# Mutating a minibinder against Serratia RecX

The target is the regulatory protein RecX from Serratia.

Target sequence: MISYCYQHNWLDDRRFANSFIASRSRKGYGAQRIRSELMQKGVDKEIVQDALAECEIDWCEQAREIALRKFGDPLPVEWKEKAKVLRYLLYRGFFQEEIQSIYRDFAQ

Starting binder sequence: MSARERFRRDMFAALEKYKELENSEDFNSEEFAAKFFDIIIAYAEEAGEEEKEPLMRLMLDLIKAQSEGGRYEDIEFVALKFFENN

Predicted starting complex, target first:
């Protein structure tokens, strides 16, 4: 049966994951980076997956907002600067579809 | 050594390093994939204008492969296909 210590530790890990996701997303990190960081902190993989799946963050919008903050509005269209935008979002741990969504010609 | 030959050398050296490290506990595929971008951006500064669209496509293809798990085989395939076609 579920012991107090086992049940309490699982619930504490889920609450930690939820708080961590909210905090790191506000700092402009993407879901892939946050997943990796949570697993490195020892949170069970299934708890991490569930917390990310149930959060209400729009990661495409997040990627766009952090790119606009860093590079300005409108986003640059010159090749070298555009490449730097992609590199930045990759490093911040966004997924390909989220990164690709920030430029109209990439979404095609 | 030409800029193109250095580019190829640097990309395949990064691929070998990726292969060596991908199964280590501390390996971060996103961070390592960014190293491929640094090599591509550096080469693009010396490349002709006609090469820039293929280089941007390479960057997008690397992002896709990384997002789909970052397996060495998939990263390697992207790079090999690029050099075969360009």
């Amino acid at each position: 049966m579920i012991s107090y210590c086992y049940q309490h530790n699982w619930l504490d890990d889920r609450r930690f994951a939820n708080s961590f996701i909210a905090s790191r997303s506000r700092k402009g990190y993407g879901a892939q980076r946050i997943r990796s960081e949570l697993m490195q902190k020892g949170v069970d993989k299934e708890i991490v997956q569930d917390a990310l799946a149930e959060c209400e963050i729009d990661w495409c919008e997040q990627a766009r907002e952090i790119a606009l903050r860093k590079f300005g509005d409108p986003l640059p269209v010159e090749w070298k600067e555009k490449a730097k935008v992609l590199r930045y979002l990759l490093y911040r741990g966004f997924f390909q579809e989220e990164i690709q969504s920030i430029y109209r010609d990439f979404a095609q | 050594m030409s800029a193109r030959e250095r580019f190829r050398r640097d990309m395949f050296a990064a691929l070998e390093k990726y292969k060596e490290l991908e199964n280590s506990e501390d390996f971060n595929s996103e961070e390592f994939a960014a190293k491929f971008f640094d090599i591509i951006i550096a080469y693009a500064e010396e490349a002709g204008e006609e090469e820039k669209e293929p280089l941007m496509r390479l960057m997008l293809d690397l992002i896709k492969a990384q997002s789909e798990g970052g397996r060495y085989e998939d990263i390697e395939f992207v790079a090999l296909k690029f050099f075969e076609n360009n």

All structures here are models, and every effect on binding is computed from them rather than measured.

## 1. I41N

I41, in binder helix 2, rests against target K80 and A83. The predicted binding call for I41N is a large loss relative to the parent sequence, here the starting binder, which stays in place. The mutant has no reliable docked position. A polar amide probably cannot replace isoleucine against alanine and the lysine's hydrocarbon stem.

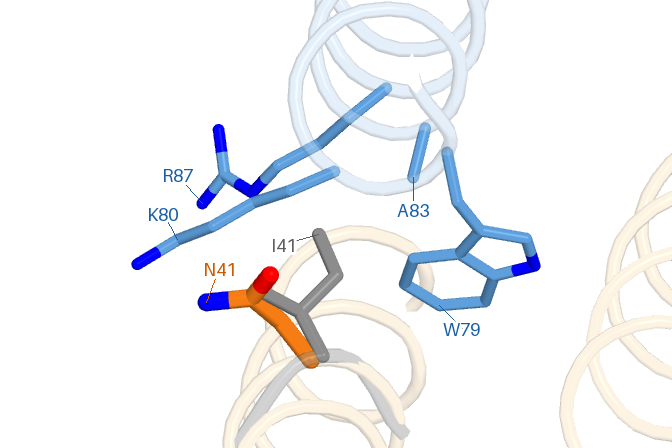
I41N overlaid on the parent pose near target W79, K80, A83 and R87, with the old side chain gray, the new one orange and target residues blue. In every panel, a dashed line is a polar contact in that particular model; only those that persist from model to model count as bonds in the text.

## 2. S67A

S67, in binder helix 3, contacts target Q96 and hydrogen-bonds to its backbone. Predicted binding, given S67A, drops, and the parent stands. Alanine only grazes target Q32 and F95, and binder Q66 leaves target L90. Losing the hydroxyl that makes the hydrogen bond is a plausible cause.

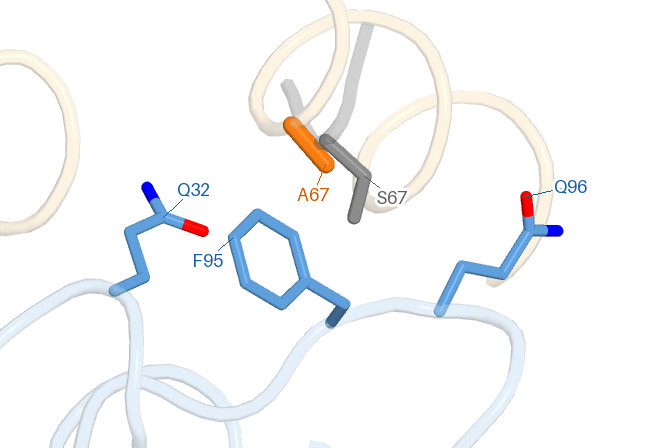
S67A with target Q32, F95 and Q96.

## 3. Q66G

Q66, in binder helix 3, hydrogen-bonds to target Q32 and touches L90. Entry note: the Q66G mutant is predicted to bind about as tightly as the parent sequence, and is not kept. Glycine hardly reaches Q32, and binder S67 loses its bond to target Q96. Binder M56 and I63 pick up target L86 and L90, respectively, which may compensate.

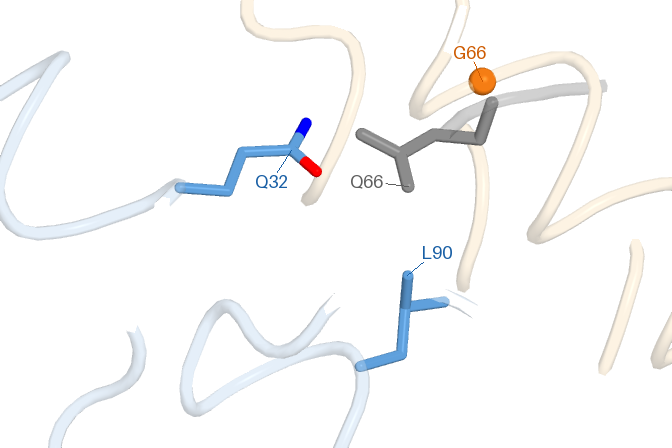
Q66G with target Q32 and L90.

## 4. A34M+M56L

Binder A34, in helix 2, skims target R87 and L90, while M56, in helix 3, lies against target W79, K82, A83 and F106. The computed call for A34M+M56L is no change, so neither is retained. M34 reaches target R87, L90 and Y91; L56 keeps W79 and F106 but trades K82 and A83 for L86. The two effects could be small or could cancel.

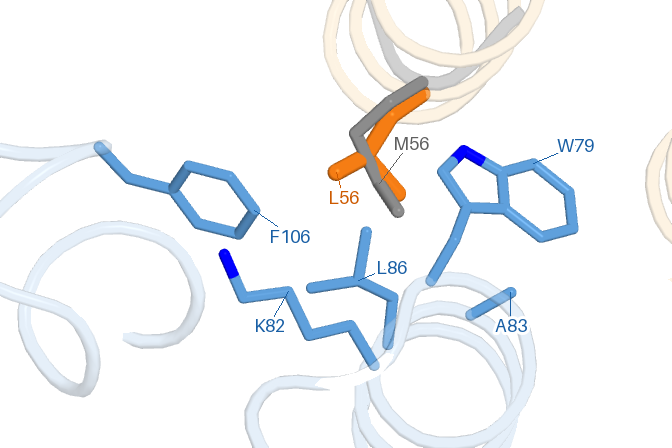
M56L with target W79, K82, A83, L86 and F106.

## 5. S67M

This mutation replaces the binder serine bonded to the backbone of target Q96. With S67M, modelled binding falls, and serine stays. Methionine meets target L90 instead, and binder I63 also loses Q96. As with alanine, a nonpolar side chain seems a poor exchange for the hydroxyl.

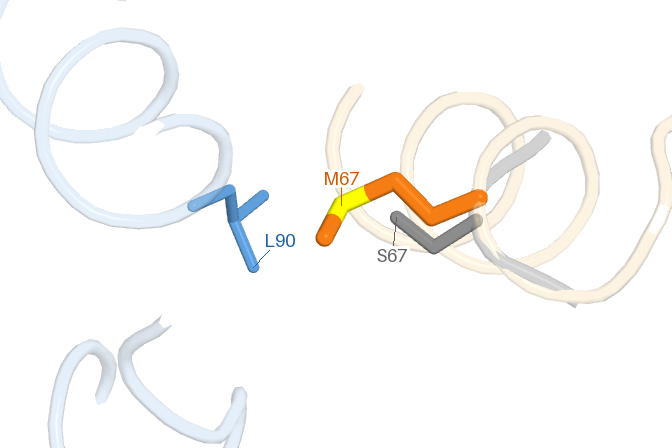
S67M beside target L90, with the parent overlaid on the mutant pose.

## 6. F37W

F37, in binder helix 2, covers target L86, R87 and L90. Entry note: the F37W mutant is expected to bind far less tightly than the parent sequence, and is discarded. Its placement on the target is uncertain. The larger indole may not fit against this target helix.

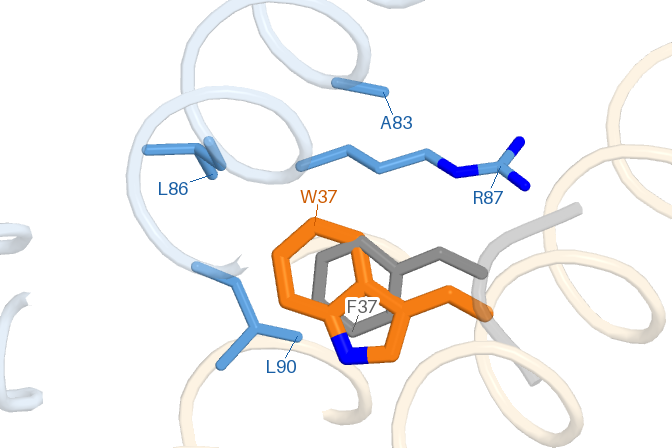
F37W with target A83, L86, R87 and L90.

## 7. K52N+L55I

In binder helix 3, K52 leans on target W79 and makes a backbone hydrogen bond to it, while L55 only brushes it. The predicted call for K52N+L55I is a loss, leaving the parent unchanged. Both new residues touch W79, but the hydrogen bond disappears, as does the salt bridge from binder E45 to target K80. These losses may matter, though neither mutation can be singled out.

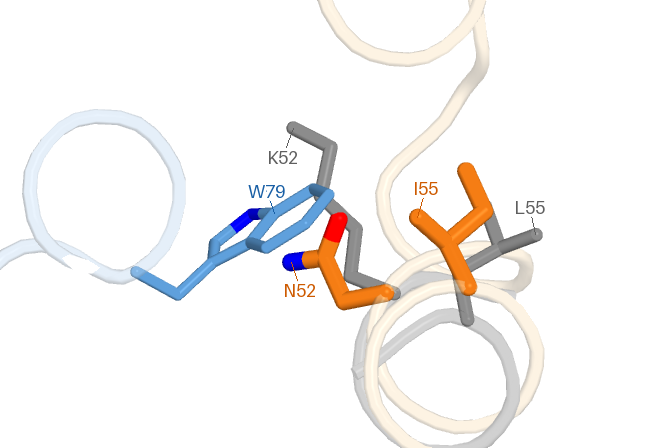
K52N+L55I with target W79.

## 8. M56F

Binder M56 sits among target W79, K82, A83 and F106. Given M56F, computed binding declines, and methionine is retained. The ring keeps W79 and K82 and gains L86, but gives up A83 and F106. Since leucine kept F106 in a neutral double mutant, this site may suit a flexible aliphatic chain better than a rigid ring.

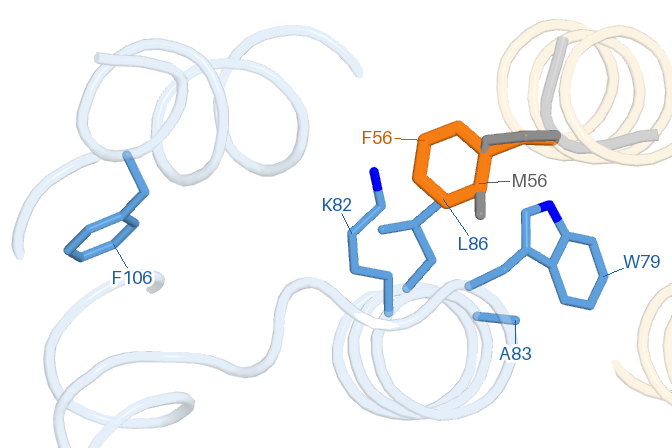
M56F with target W79, K82, A83, L86 and F106.

## 9. K52V

Binder K52, with its side-chain contact and backbone bond to target W79, now changes alone. Entry note: K52V is predicted to bind less tightly than the parent sequence, and is set aside. Valine still touches W79, but the bond is gone and binder M56 loses target A83. A short side chain may seat the tryptophan less well.

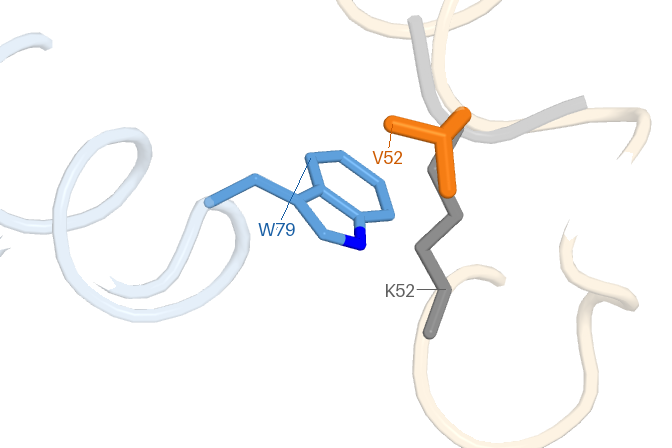
K52V with target W79.

## 10. F37Q+A44L

In binder helix 2, F37 spans target L86, R87 and L90, and A44 abuts target W79. The modelled call for F37Q+A44L is a large loss, and both are dropped. No dependable pose emerges. Leucine may crowd W79, or glutamine may serve the leucine patch poorly; the pair cannot separate these possibilities.

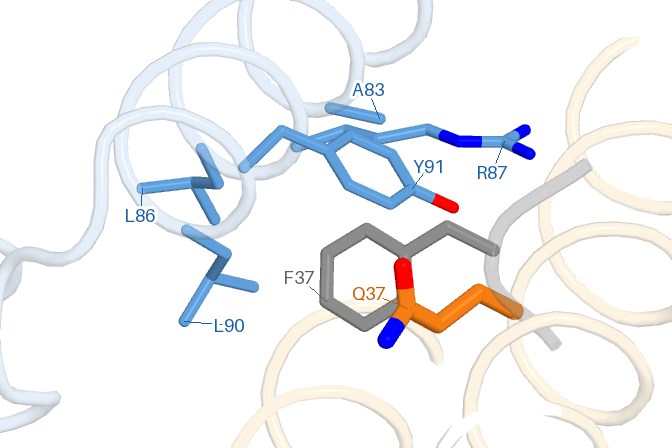
F37Q with target A83, L86, R87, L90 and Y91.

## 11. F37E+K52F

Binder F37 contacts target L86, R87 and L90, and binder K52 holds target W79. Predicted binding, given F37E+K52F, stays level, and the parent continues. The binder shifts: E37 takes over the salt bridge to target R87 from binder D38, and binder E53 forms another with target R104. F52 meets W79 without the backbone bond. The new charge pairs may offset the lost contacts.

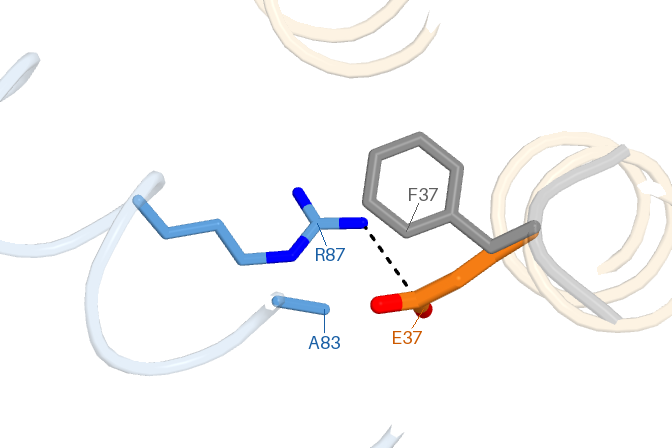
F37E near target A83 and R87, with the parent overlaid on the mutant pose.

## 12. I40A

I40, in binder helix 2, has only glancing contact with target W79. Entry note: I40A is computed to bind about as tightly as the parent sequence, and is not adopted. Alanine grazes W79 too, suggesting that this side chain contributes little to the interface.

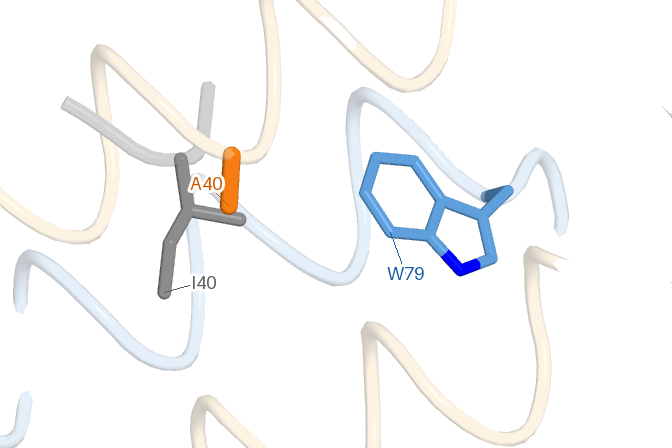
I40A with target W79.

## 13. D38A

D38, in binder helix 2, forms a salt bridge with target R87. The predicted call for D38A is a loss, so aspartate remains. Alanine scarcely touches the arginine, and no other contacts change. The missing negative charge is the likely reason.

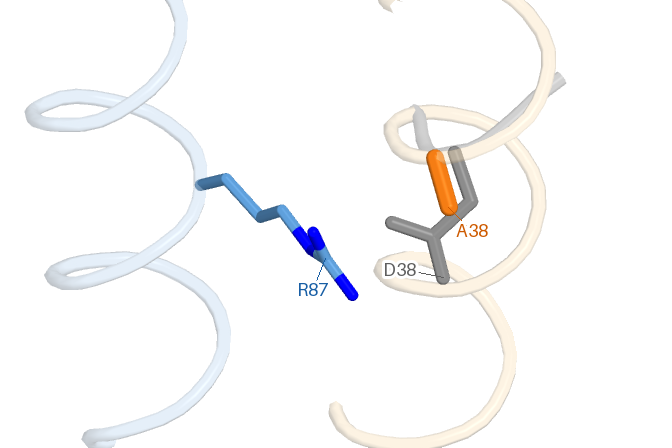
D38A with target R87.

## 14. S29Q+M59E

Binder S29, in helix 2, has no lasting target contact; M59, in helix 3, presses against target W79 and A83. With S29Q+M59E, expected binding drops sharply, and the parent holds. The mutant finds no convincing pose. A carboxylate forced against a nonpolar patch is the likelier culprit, although M59E is not tested alone.

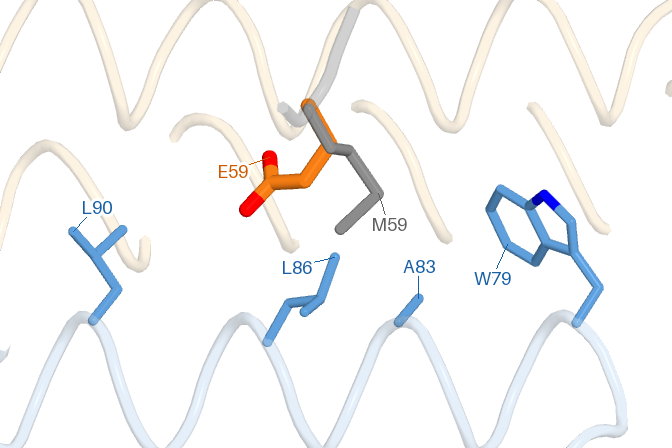
M59E overlaid on the parent pose near target W79, A83, L86 and L90.

## 15. Q66F

Binder Q66 supplies a hydrogen bond to target Q32 and a contact with L90. Entry note: Q66F is predicted to bind about as tightly as the parent sequence, and is not taken forward. The ring only brushes Q32, while binder A33 gains target L90. With glycine also tolerated, the glutamine's bond appears dispensable.

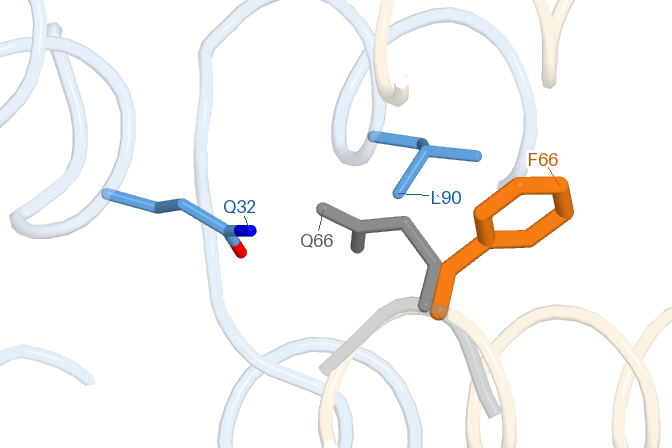
Q66F with target Q32 and L90.

## 16. F37I

Binder F37 lies across target L86, R87 and L90. The computed call for F37I is a gain, and this mutant becomes the parent sequence. Isoleucine contacts only R87, while binder I63 picks up target L90 and leaves I99. The contacts alone do not explain the gain. A smaller hydrophobic group may let the helices settle more comfortably, consistent with the large loss for tryptophan.

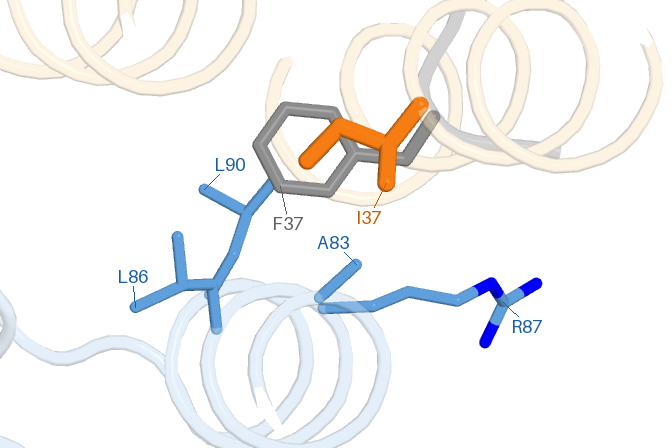
F37I with target A83, L86, R87 and L90.

## 17. I41E+R57G

Binder I41 meets target K80 and A83, and R57, in helix 3, just reaches target F106. Modelled binding, given I41E+R57G, falls steeply, so the F37I parent stands. E41 touches target W79 and forms a salt bridge with R87, but the pose shifts. G57 makes no steady contact, and binder M56 and L60 both lose target F106. As with I41N, polarity at 41 may be costly, and glycine could also loosen helix 3.

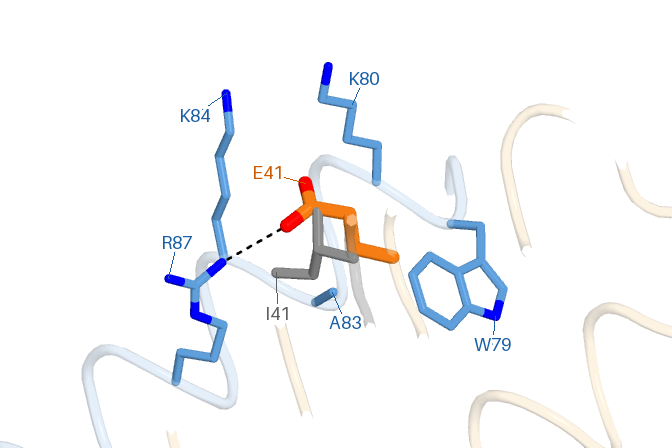
I41E with target W79, K80, A83, K84 and R87.

## 18. A34Q+I63Y

In this parent, binder A34 touches target R87, and I63, in helix 3, sits against target L90 and Q96. Entry note: A34Q+I63Y is predicted to bind far less tightly than the parent sequence, and is not kept. Q34 skims R87 and Y91, while Y63 contacts L90 and hydrogen-bonds to its backbone. Binder Q66 and S67 lose their bonds to target Q32 and Q96. The bulky tyrosine may displace this end of the helix, but its effect is not isolated.

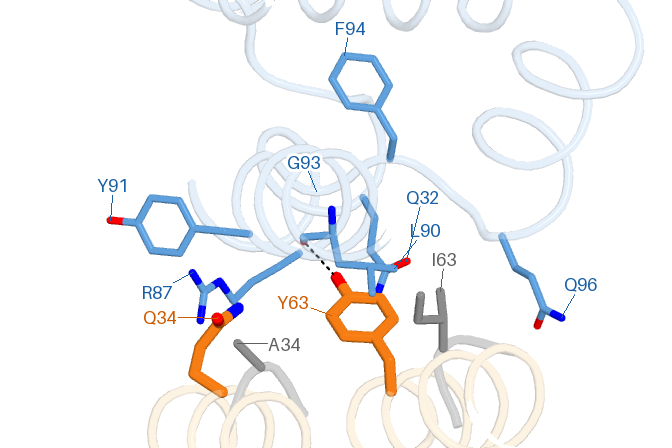
A34Q+I63Y with target Q32, R87, L90, Y91, G93, F94 and Q96.

## 19. S24E+M59I

Binder S24 lies in a loop with no stable target contact, and M59 touches target W79 and A83. The predicted call for S24E+M59I is a gain, and both are carried forward. E24 stays off the interface, while I59 keeps W79 and exchanges A83 for L86. Binder L55 closes on target W79, I63 moves from target L90 back to I99, and S67 regains close contact with target Q96. Better hydrophobic fit at 59 is plausible, but the added negative charge could also help near this basic surface.

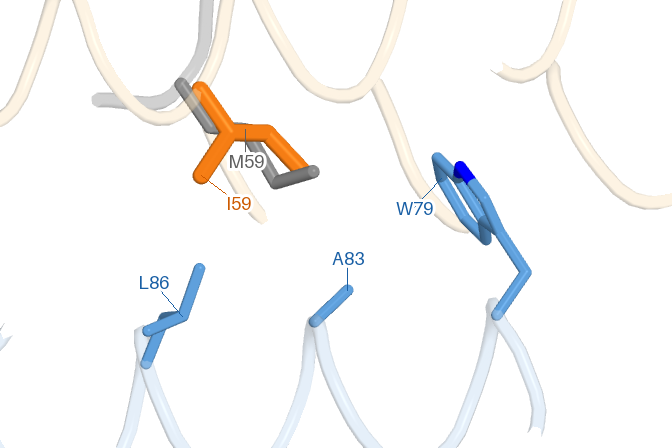
M59I with target W79, A83 and L86.

## What the predictions favor

The best design overall is S24E+F37I+M59I, predicted to bind far better than the starting binder, with a confidently modelled interface.

Final binder sequence: MSARERFRRDMFAALEKYKELENEEDFNSEEFAAKFIDIIIAYAEEAGEEEKEPLMRLILDLIKAQSEGGRYEDIEFVALKFFENN

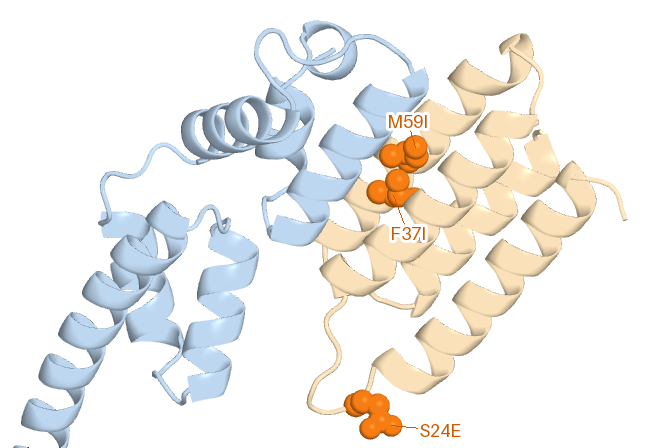
The final complex, with the target pale blue, the binder pale orange and side chains that differ from the start as orange spheres.

The predictions favor moderately sized aliphatic side chains along the target helix running from W79 to Y91. Binder I37 meets target R87, I41 covers K80 and A83, and M56 and I59 gather around W79 while reaching F106 and L86, respectively. Binder L60 adds to the F106 contact, and I63 lies against target Q96 and I99.

Around this core, the models favor an acidic partner for target R87, supplied by binder D38, while binder E45 pairs with target K80. They also prefer the binder's lysine at 52, beside target W79, and its serine at 67, bonded to the backbone of target Q96. Binder positions 40 and 66 tolerate the substitutions tried.

The predictions argue against tryptophan at binder position 37, phenylalanine at 56, a polar residue at 41, short side chains at 52 and nonpolar ones at 67. Glutamate at 59 and tyrosine at 63 also look unfavorable, though each appears only alongside another mutation.